The target is the PTS system IIA component (Glc family) from Bacillota.

Target sequence: MKNTVITSPFKGLVKKLETIDDTAFASGAIGQGIAIEPEEGKVYAPVAGTVTTLFPTHHAIGITSDEGAEVLIHVGMDTVRLEGEHFTAHIKQGDRVEIGQLLLEFDQEKIEAAGYSLITPVVVTNFSDYDVVIMEQTEVEMQDLIMELRAK

Starting binder: MKIEELIDEFIEKNKDDFDSIVRYAKKGERIKAIVIFIELFKKLSEIAIKHPDKFDEIAEILLKKAKENSEYSSVFAFLLFMLIKSRNKILKLN

Folding the sequences together gives this model.
Amino acid sequence: MKNTVITSPFKGLVKKLETIDDTAFASGAIGQGIAIEPEEGKVYAPVAGTVTTLFPTHHAIGITSDEGAEVLIHVGMDTVRLEGEHFTAHIKQGDRVEIGQLLLEFDQEKIEAAGYSLITPVVVTNFSDYDVVIMEQTEVEMQDLIMELRAK
Amino acid sequence: MKIEELIDEFIEKNKDDFDSIVRYAKKGERIKAIVIFIELFKKLSEIAIKHPDKFDEIAEILLKKAKENSEYSSVFAFLLFMLIKSRNKILKLN
């Protein structure tokens, strides 16, 4: 059985997913993982794999790891409502990425000034295929181990 | 307004999202479907939060829609699943 490691796409503060104000992510039904309050407006690849989804507003990106894990990074809460303002993608759907590769940039000051939280879920959407082991952390650096997936 | 009418209005106002979720799911673009679904579910959850005494009725309406509407059956089923799974947070229990 092959284990998959998920690394942090940000430097920031870790929050338990079930505690955030977003009912969809907090339910655990979208995916299992954590939320991170980012310190910088840059998103880095948490796994090596393929960008299988770049949402048109650039606030959400899905990467399928080389091992088959589906990772969703959703920058902020309700930020789809910005309609792409303050987000810049550096990759496109179909691109291969390596751990630590820059994916997206976002303007923290402008997003917060517009009234949006930048708390960012990082979740495994095909979690039913795994035992998801979440690291006990309060702060992370980019590329710190945040999750280990053990195939069922 | 009756809770069924609110749910019917919710469906009508968000028909483009229902259509997009089905379309992206059929194309294998699962994460795009999920991101749209998140917004759809949050709108539904706002209705449930505002009408906590109607939570079970909302769930029954969604179940009925899932059984009767073949086009959006899977969307209604997953909305129902998420609503039930979120019950304690929506109703502020615990």

All structures and binding outcomes here are computed predictions, so experiments might show something different.

## Candidate 1

Q: Binder Phe37 rests against target Ile30. Should p.Phe37Leu be considered a downgrade from the starting design?

A: No, it is predicted to be essentially a lateral move, and the starting design remains the incumbent. Leu37 has no lasting contact with the target, which suggests that the ring adds little.

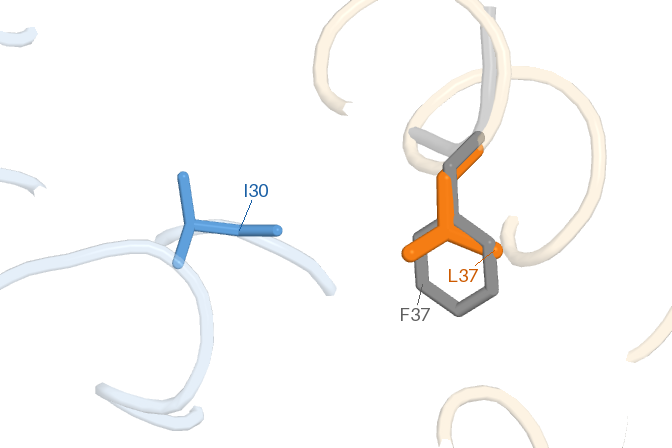
The p.Phe37Leu swap beside target Ile30, with the old side chain gray, the new one orange and the target blue. Throughout, dashed lines are the polar contacts of just the one model drawn; a bond that most other predictions lack is treated as absent in the text.

## Candidate 2

Q: Binder Lys42 forms salt bridges with target Asp22 and Asp78, while binder Lys85 lies against target Ser27 and Ala29. Do p.Lys42Tyr and p.Lys85Gly make the design bind better?

A: No, it is predicted to bind worse, and both swaps are dropped. Tyr42 hydrogen-bonds to target Asp22 and touches Ala24, while Gly85 only grazes target Ser27. Losing the salt bridges may hurt, though either swap could be responsible.

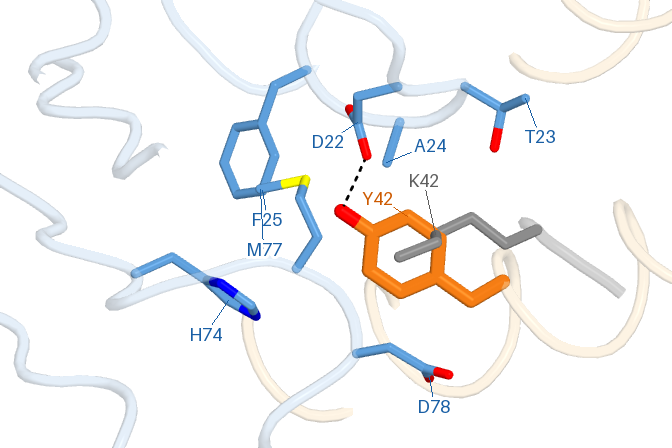
The p.Lys42Tyr swap near target Asp22, Ala24 and Asp78.

## Candidate 3

Q: Binder Lys85 contacts target Ser27 and Ala29, and binder Ser86 just brushes target Thr23 and Ser27. How would you characterise the effect of p.Lys85Tyr with p.Ser86Thr?

A: Unfavourable: predicted binding suffers, and the incumbent stays. Tyr85 keeps target Ser27 but loses Ala29, and Thr86 remains marginal. Binder Phe41, Lys42 and Ser45 also lose contacts at target Asp22 and Thr23, so the added bulk may disturb the fit there.

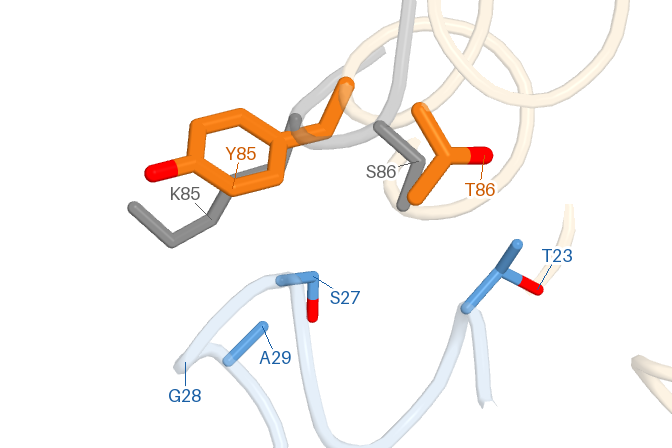
The p.Lys85Tyr and p.Ser86Thr swaps near target Thr23, Ser27 and Ala29.

## Candidate 4

Q: Binder Ile36 leans on target Phe55, and binder Lys42 pairs with target Asp22 and Asp78. Does p.Ile36Trp with p.Lys42Leu weaken binding?

A: Yes, in the model it does, so neither is kept. Trp36 still meets target Phe55, but Leu42 hardly reaches the aspartates. A hydrocarbon side chain cannot pair with their charges, which is the likelier cause.

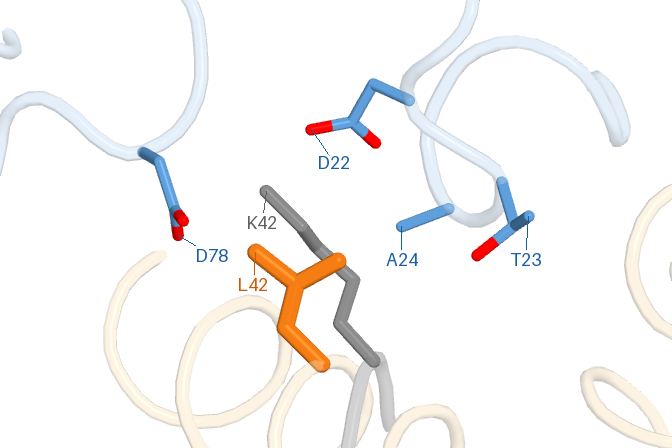
The p.Lys42Leu swap near target Asp22, Thr23 and Asp78.

## Candidate 5

Q: Binder Phe41 contacts target Thr23 and Ala24. Binder Lys89 hydrogen-bonds to the backbone of target Ile20 and touches Thr23 and Ala26. In the model, do p.Phe41Leu and p.Lys89Met tighten or loosen the complex?

A: They loosen the modelled complex greatly and are discarded. Leu41 only skims target Ala24, and Met89, unable to donate a side-chain hydrogen bond, keeps just target Thr23. Together they probably remove two supports from the same stretch of target.

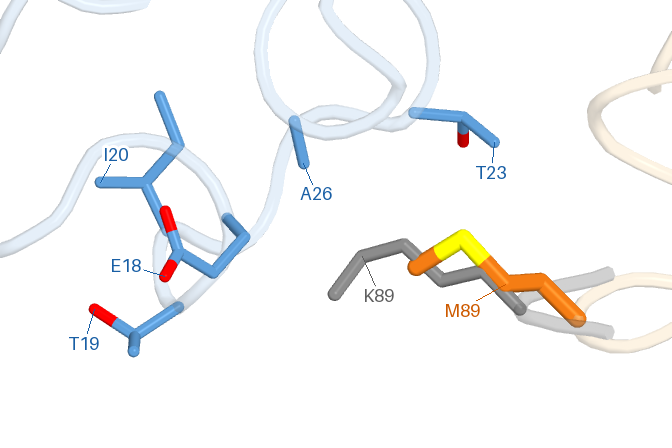
The p.Lys89Met swap near target Ile20, Thr23 and Ala26.

## Candidate 6

Q: Binder Ile31 nestles against target Thr53 and Gly62. If we introduce p.Ile31Asn, should we expect the binder to improve?

A: No, expect a steep decline, and the incumbent stands. The model cannot place Asn31 reliably, so its contacts are unknown. A small polar amide is plausibly a poor substitute for isoleucine's nonpolar bulk.

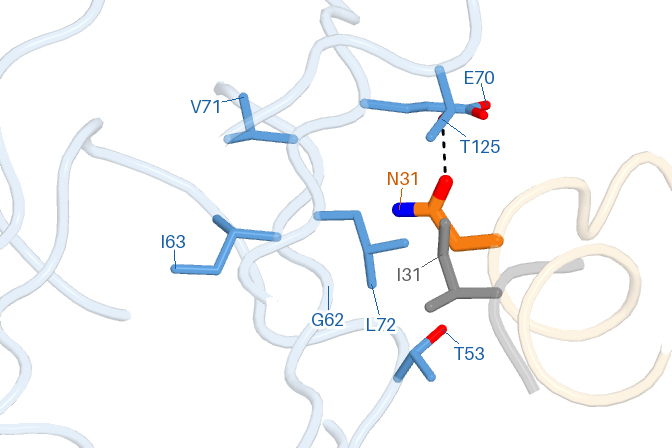
The p.Ile31Asn swap near target Thr53, Gly62 and Leu72.

## Candidate 7

Q: Binder Lys32 lies along target Thr53 and Phe55 and hydrogen-bonds to Gln93. Should p.Lys32Tyr count as a downgrade from the incumbent?

A: No, it is a large predicted upgrade and becomes the incumbent. Tyr32 gives up target Gln93, keeps Thr53 and Phe55, and adds Pro56. Its flat ring probably suits the phenylalanine and proline surface better than a flexible, charged chain. Elsewhere, binder Ile31 gains contact with target Glu70, and binder Ser86 hydrogen-bonds to the backbone of target Thr23.

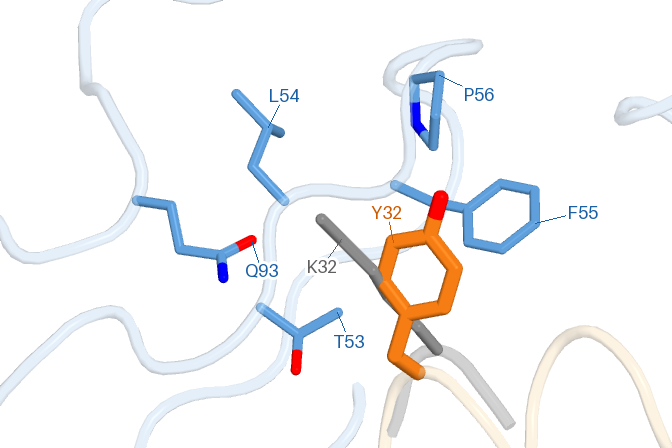
The p.Lys32Tyr swap near target Thr53, Phe55, Pro56 and Gln93.

## Candidate 8

Q: In the incumbent, binder Arg30 forms a salt bridge with target Glu70 and hydrogen-bonds to the backbone and side chain of target Thr125. Does p.Arg30Lys improve binding?

A: No, predicted binding is worse, so arginine stays. Lys30 keeps the salt bridge but loses target Thr125. Charge alone seems insufficient, perhaps because arginine's broad guanidinium group can serve several partners at once.

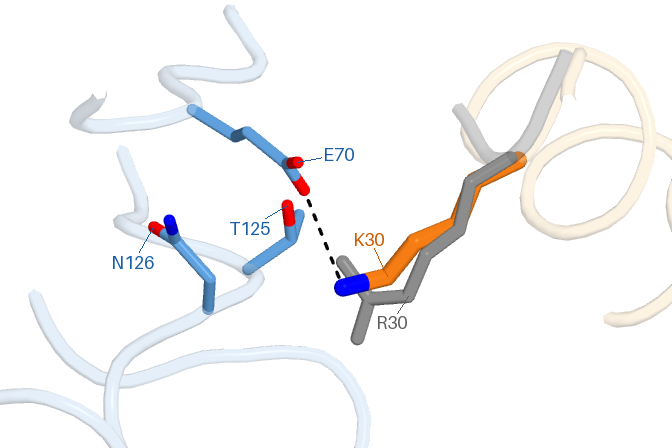
The p.Arg30Lys swap near target Glu70 and Thr125.

## Candidate 9

Q: Binder Tyr32 covers target Thr53, Phe55 and Pro56. Binder Lys89 bonds to the backbone of target Ile20 and touches Asp21, Thr23 and Ala26. What is the effect of p.Tyr32Lys with p.Lys89Ala?

A: Strongly unfavourable: computed binding suffers badly, and both are rejected. Lys32 loses target Pro56, and Ala89 makes no persistent contact. Undoing the tyrosine gain probably explains much of this, leaving alanine's share uncertain.

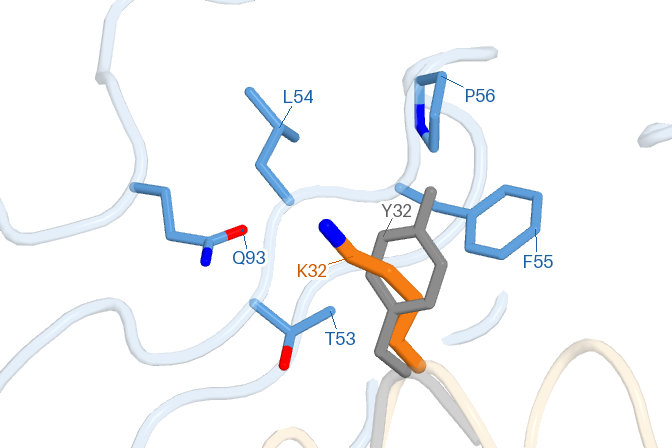
The p.Tyr32Lys swap near target Thr53, Phe55 and Pro56.

## Candidate 10

Q: Binder Glu29, in a loop, grazes target Gln93, and binder Ile31 sits among target Thr53, Gly62, Glu70 and Leu72. Do p.Glu29Lys and p.Ile31Gln weaken binding?

A: Yes, they are predicted to, and the incumbent holds. Lys29 stays peripheral. Gln31 hydrogen-bonds to target Thr53 and Thr125 but leaves Gly62, Glu70 and Leu72, while binder Tyr32 trades target Pro56 for Leu54 and Gln93. The new polar bonds apparently fail to repay the lost packing.

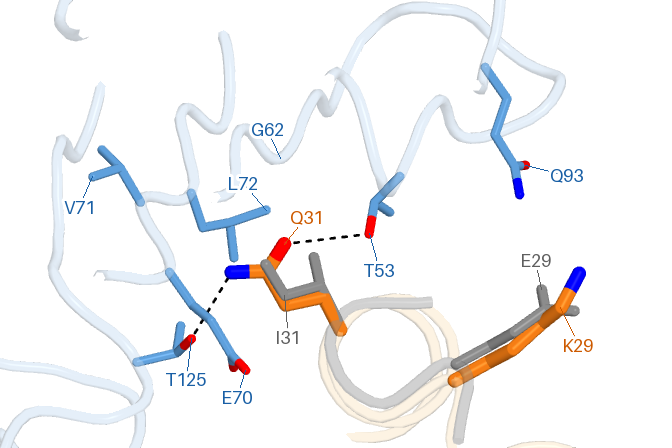
The p.Ile31Gln and p.Glu29Lys swaps near target Thr53, Leu72, Gln93 and Thr125.

## Candidate 11

Q: Binder Ile36 touches target Phe55, and binder Lys42 bridges target Asp22 and Asp78. Do p.Ile36Trp and p.Lys42Asn tighten or loosen the modelled complex?

A: They loosen it in the model and are not kept. Trp36 retains target Phe55, while Asn42 hydrogen-bonds to target Asp22 and the Ala24 backbone. Neutral bonds probably cannot replace the salt bridges, though tryptophan, never tested alone, may share the blame.

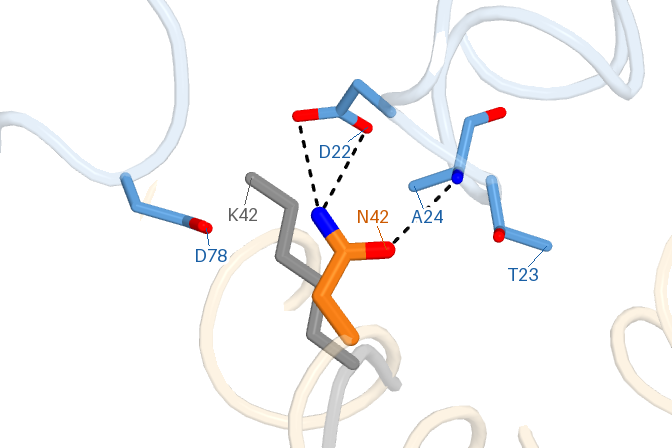
The p.Lys42Asn swap near target Asp22, Ala24 and Asp78.

## Candidate 12

Q: Binder Arg30 engages target Glu70 and Thr125, whereas binder Ile49 has no regular target partner. Should we expect improvement from p.Arg30Lys with p.Ile49Val?

A: No, expect a decline, so both are dropped. Lys30 again keeps only target Glu70, and Val49 stays out of contact. Since p.Arg30Lys is unfavourable alone, it could account for the result.

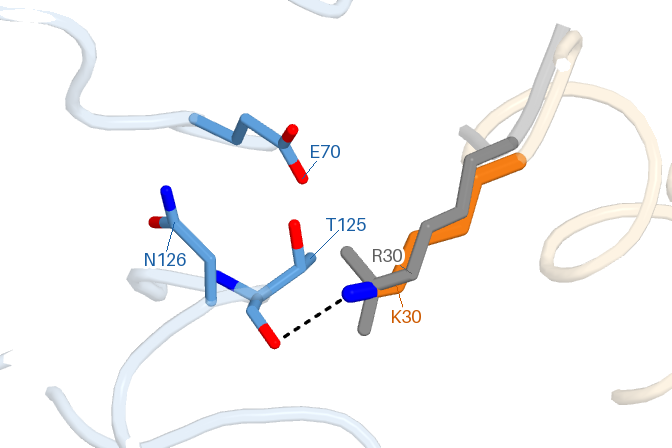
The p.Arg30Lys swap beside target Glu70, Thr125 and Asn126.

## Candidate 13

Q: Binder Met82 lies over target Ala24, Ala29 and Ile30, while binder Ile90 makes no consistent contact. Is p.Met82Arg with p.Ile90Arg a downgrade?

A: Yes, a large predicted downgrade, and the incumbent remains. Arg82 bonds to the backbone of target Ala29 and reaches Phe127, but abandons Ala24 and Ile30. Arg90 finds no stable partner. Placing a charge on this nonpolar patch is a plausible cost.

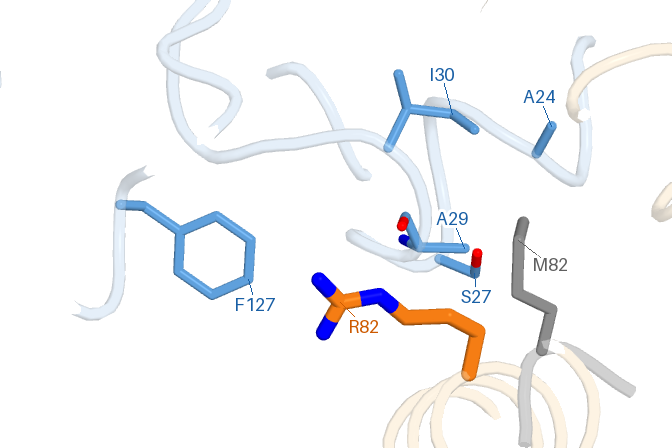
The p.Met82Arg swap near target Ala24, Ala29, Ile30 and Phe127.

## Candidate 14

Q: Binder Lys42 pairs with target Asp22 and Asp78, and binder Ser86 bonds to the backbone of target Thr23. Do p.Lys42His and p.Ser86Tyr make binding better?

A: No, computed binding is far worse, and neither is carried forward. His42 hydrogen-bonds to target Asp22 without either salt bridge. Tyr86 spreads over target Thr23, Ala26 and Ser27 but loses the backbone bond. Histidine's mostly neutral ring and tyrosine's bulk may both contribute.

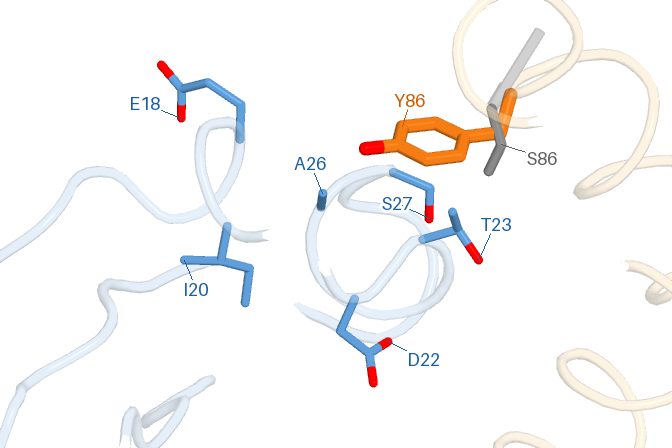
The p.Ser86Tyr swap near target Thr23, Ala26 and Ser27.

## Candidate 15

Q: Binder Met82 contacts target Ala24, Ala29 and Ile30. Binder Lys89 bonds to the backbone of target Ile20 and touches Asp21, Thr23 and Ala26. How would you characterise p.Met82Ile with p.Lys89Arg?

A: Favourable: predicted binding improves, and both join the incumbent. Ile82 stays nonpolar but touches only target Ala29. Arg89 preserves the bond to target Ile20 and adds one to Thr23. That extra bond may help, but the swaps are not tested separately.

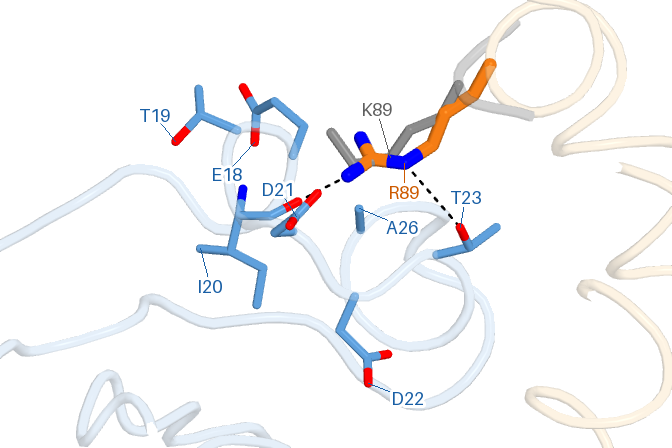
The p.Lys89Arg swap near target Ile20, Asp21 and Thr23.

## Candidate 16

Q: Binder Arg30 holds target Glu70 and the Thr125 backbone, and binder Tyr32 covers target Thr53, Phe55 and Pro56. Do p.Arg30Lys and p.Tyr32Ile weaken binding?

A: Yes, the model says they do, so the incumbent is unchanged. Lys30 loses target Thr125 and Ile32 loses target Pro56, while their other partners remain. Both losses echo earlier declines, and either may matter.

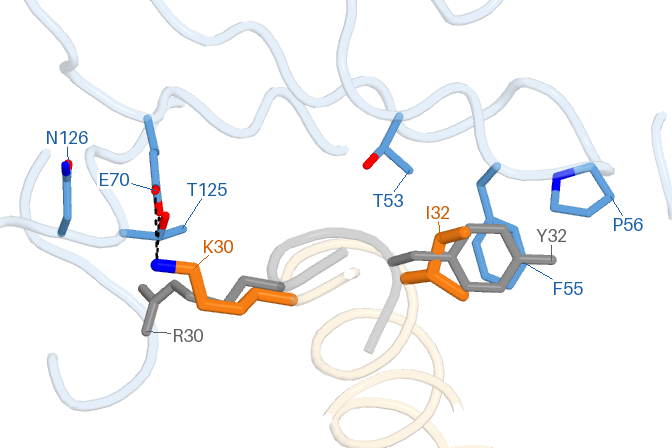
The p.Tyr32Ile and p.Arg30Lys swaps near target Phe55, Pro56, Glu70 and Thr125.

## Candidate 17

Q: Binder Ser45 now has no dependable target contact, and binder Phe81 rests on target Ala29. In the model, do p.Ser45Glu and p.Phe81Glu tighten or loosen the complex?

A: They tighten the modelled complex, and both are kept. Glu45 lies against target Thr23 and hydrogen-bonds to it, while Glu81 scarcely meets target Ala29. Binder Ile82 gains target Ala24 as binder Phe41 loses it. Glutamate's longer reach at position 45 may explain the gain, though neither swap is isolated.

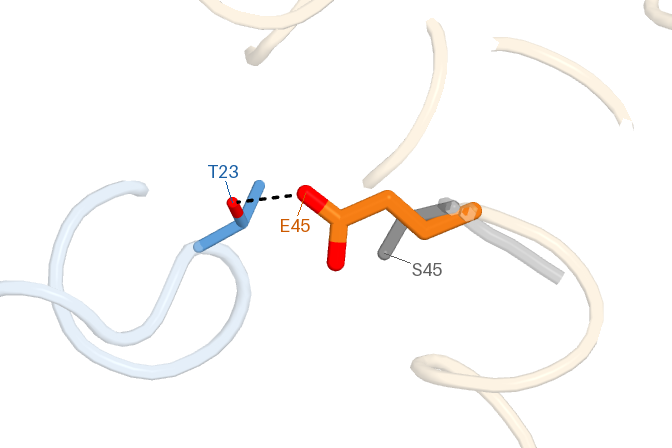
The p.Ser45Glu swap beside target Thr23.

## Candidate 18

Q: Binder Glu29 now hydrogen-bonds to target Gln93. If we introduce p.Glu29Asp, should we expect improvement?

A: No, expect no meaningful change, and the incumbent stays. The shorter Asp29 bonds to target Thr53 instead, apparently an even trade.

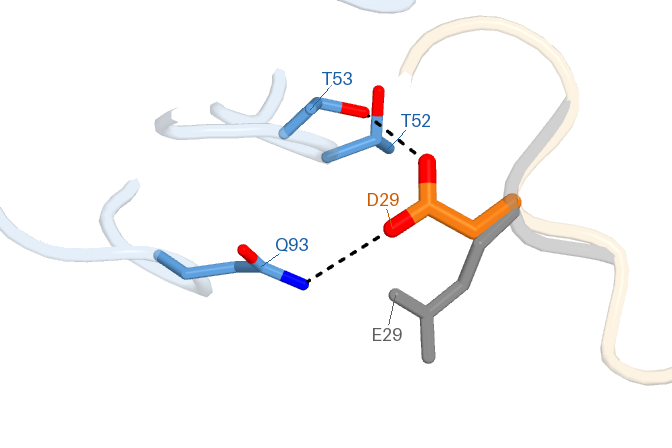
The p.Glu29Asp swap near target Thr52, Thr53 and Gln93.

## What the target wants

The best design carries p.Lys32Tyr, p.Ser45Glu, p.Phe81Glu, p.Met82Ile and p.Lys89Arg. It is predicted to bind far better than the start, with a confidently modelled interface.

Final binder: MKIEELIDEFIEKNKDDFDSIVRYAKKGERIYAIVIFIELFKKLEEIAIKHPDKFDEIAEILLKKAKENSEYSSVFAFLLEILIKSRNRILKLN

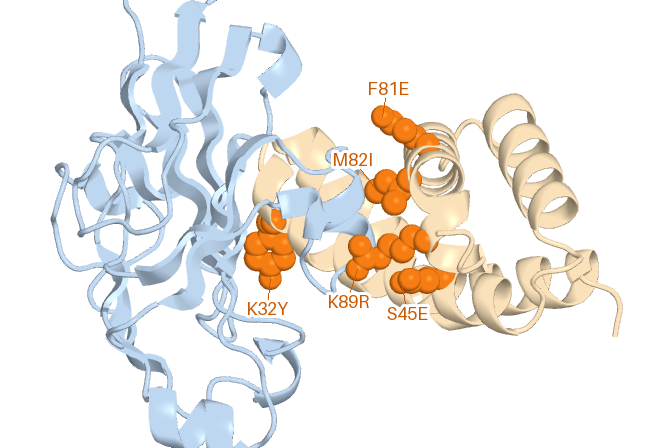
The whole final complex, with the target pale blue, the binder pale orange and side chains that differ from the start as orange spheres.

On the binder's second helix, the predictions favour tyrosine at 32, over target Thr53, Phe55 and Pro56, the only gain traced to a single swap. They also favour nonpolar isoleucine at 31, arginine at 30 beside target Glu70, and positively charged lysine at 42 between target Asp22 and Asp78. Every replacement at 42 fares worse, though each comes with a second swap. Binder Ile34, Val35, Ile36 and Ile38 supply nonpolar packing around target Ile30 and Phe55.

Around target Thr23, the predictions favour long hydrogen-bonding side chains: binder Glu45 and, from the fourth helix, Arg89, which in the final design also forms a salt bridge with target Asp21. A nonpolar residue at binder position 82 appears to suit target Ala24 and Ala29. These preferences all rest on paired swaps.

The predictions argue against lysine at binder position 30, polar amides at 31 and neutral residues at 42. More tentatively, they disfavour arginine at 82, glycine or tyrosine at 85, added bulk at 86 and nonpolar residues at 89. Positions 29 and 37 tolerate the conservative swaps tried.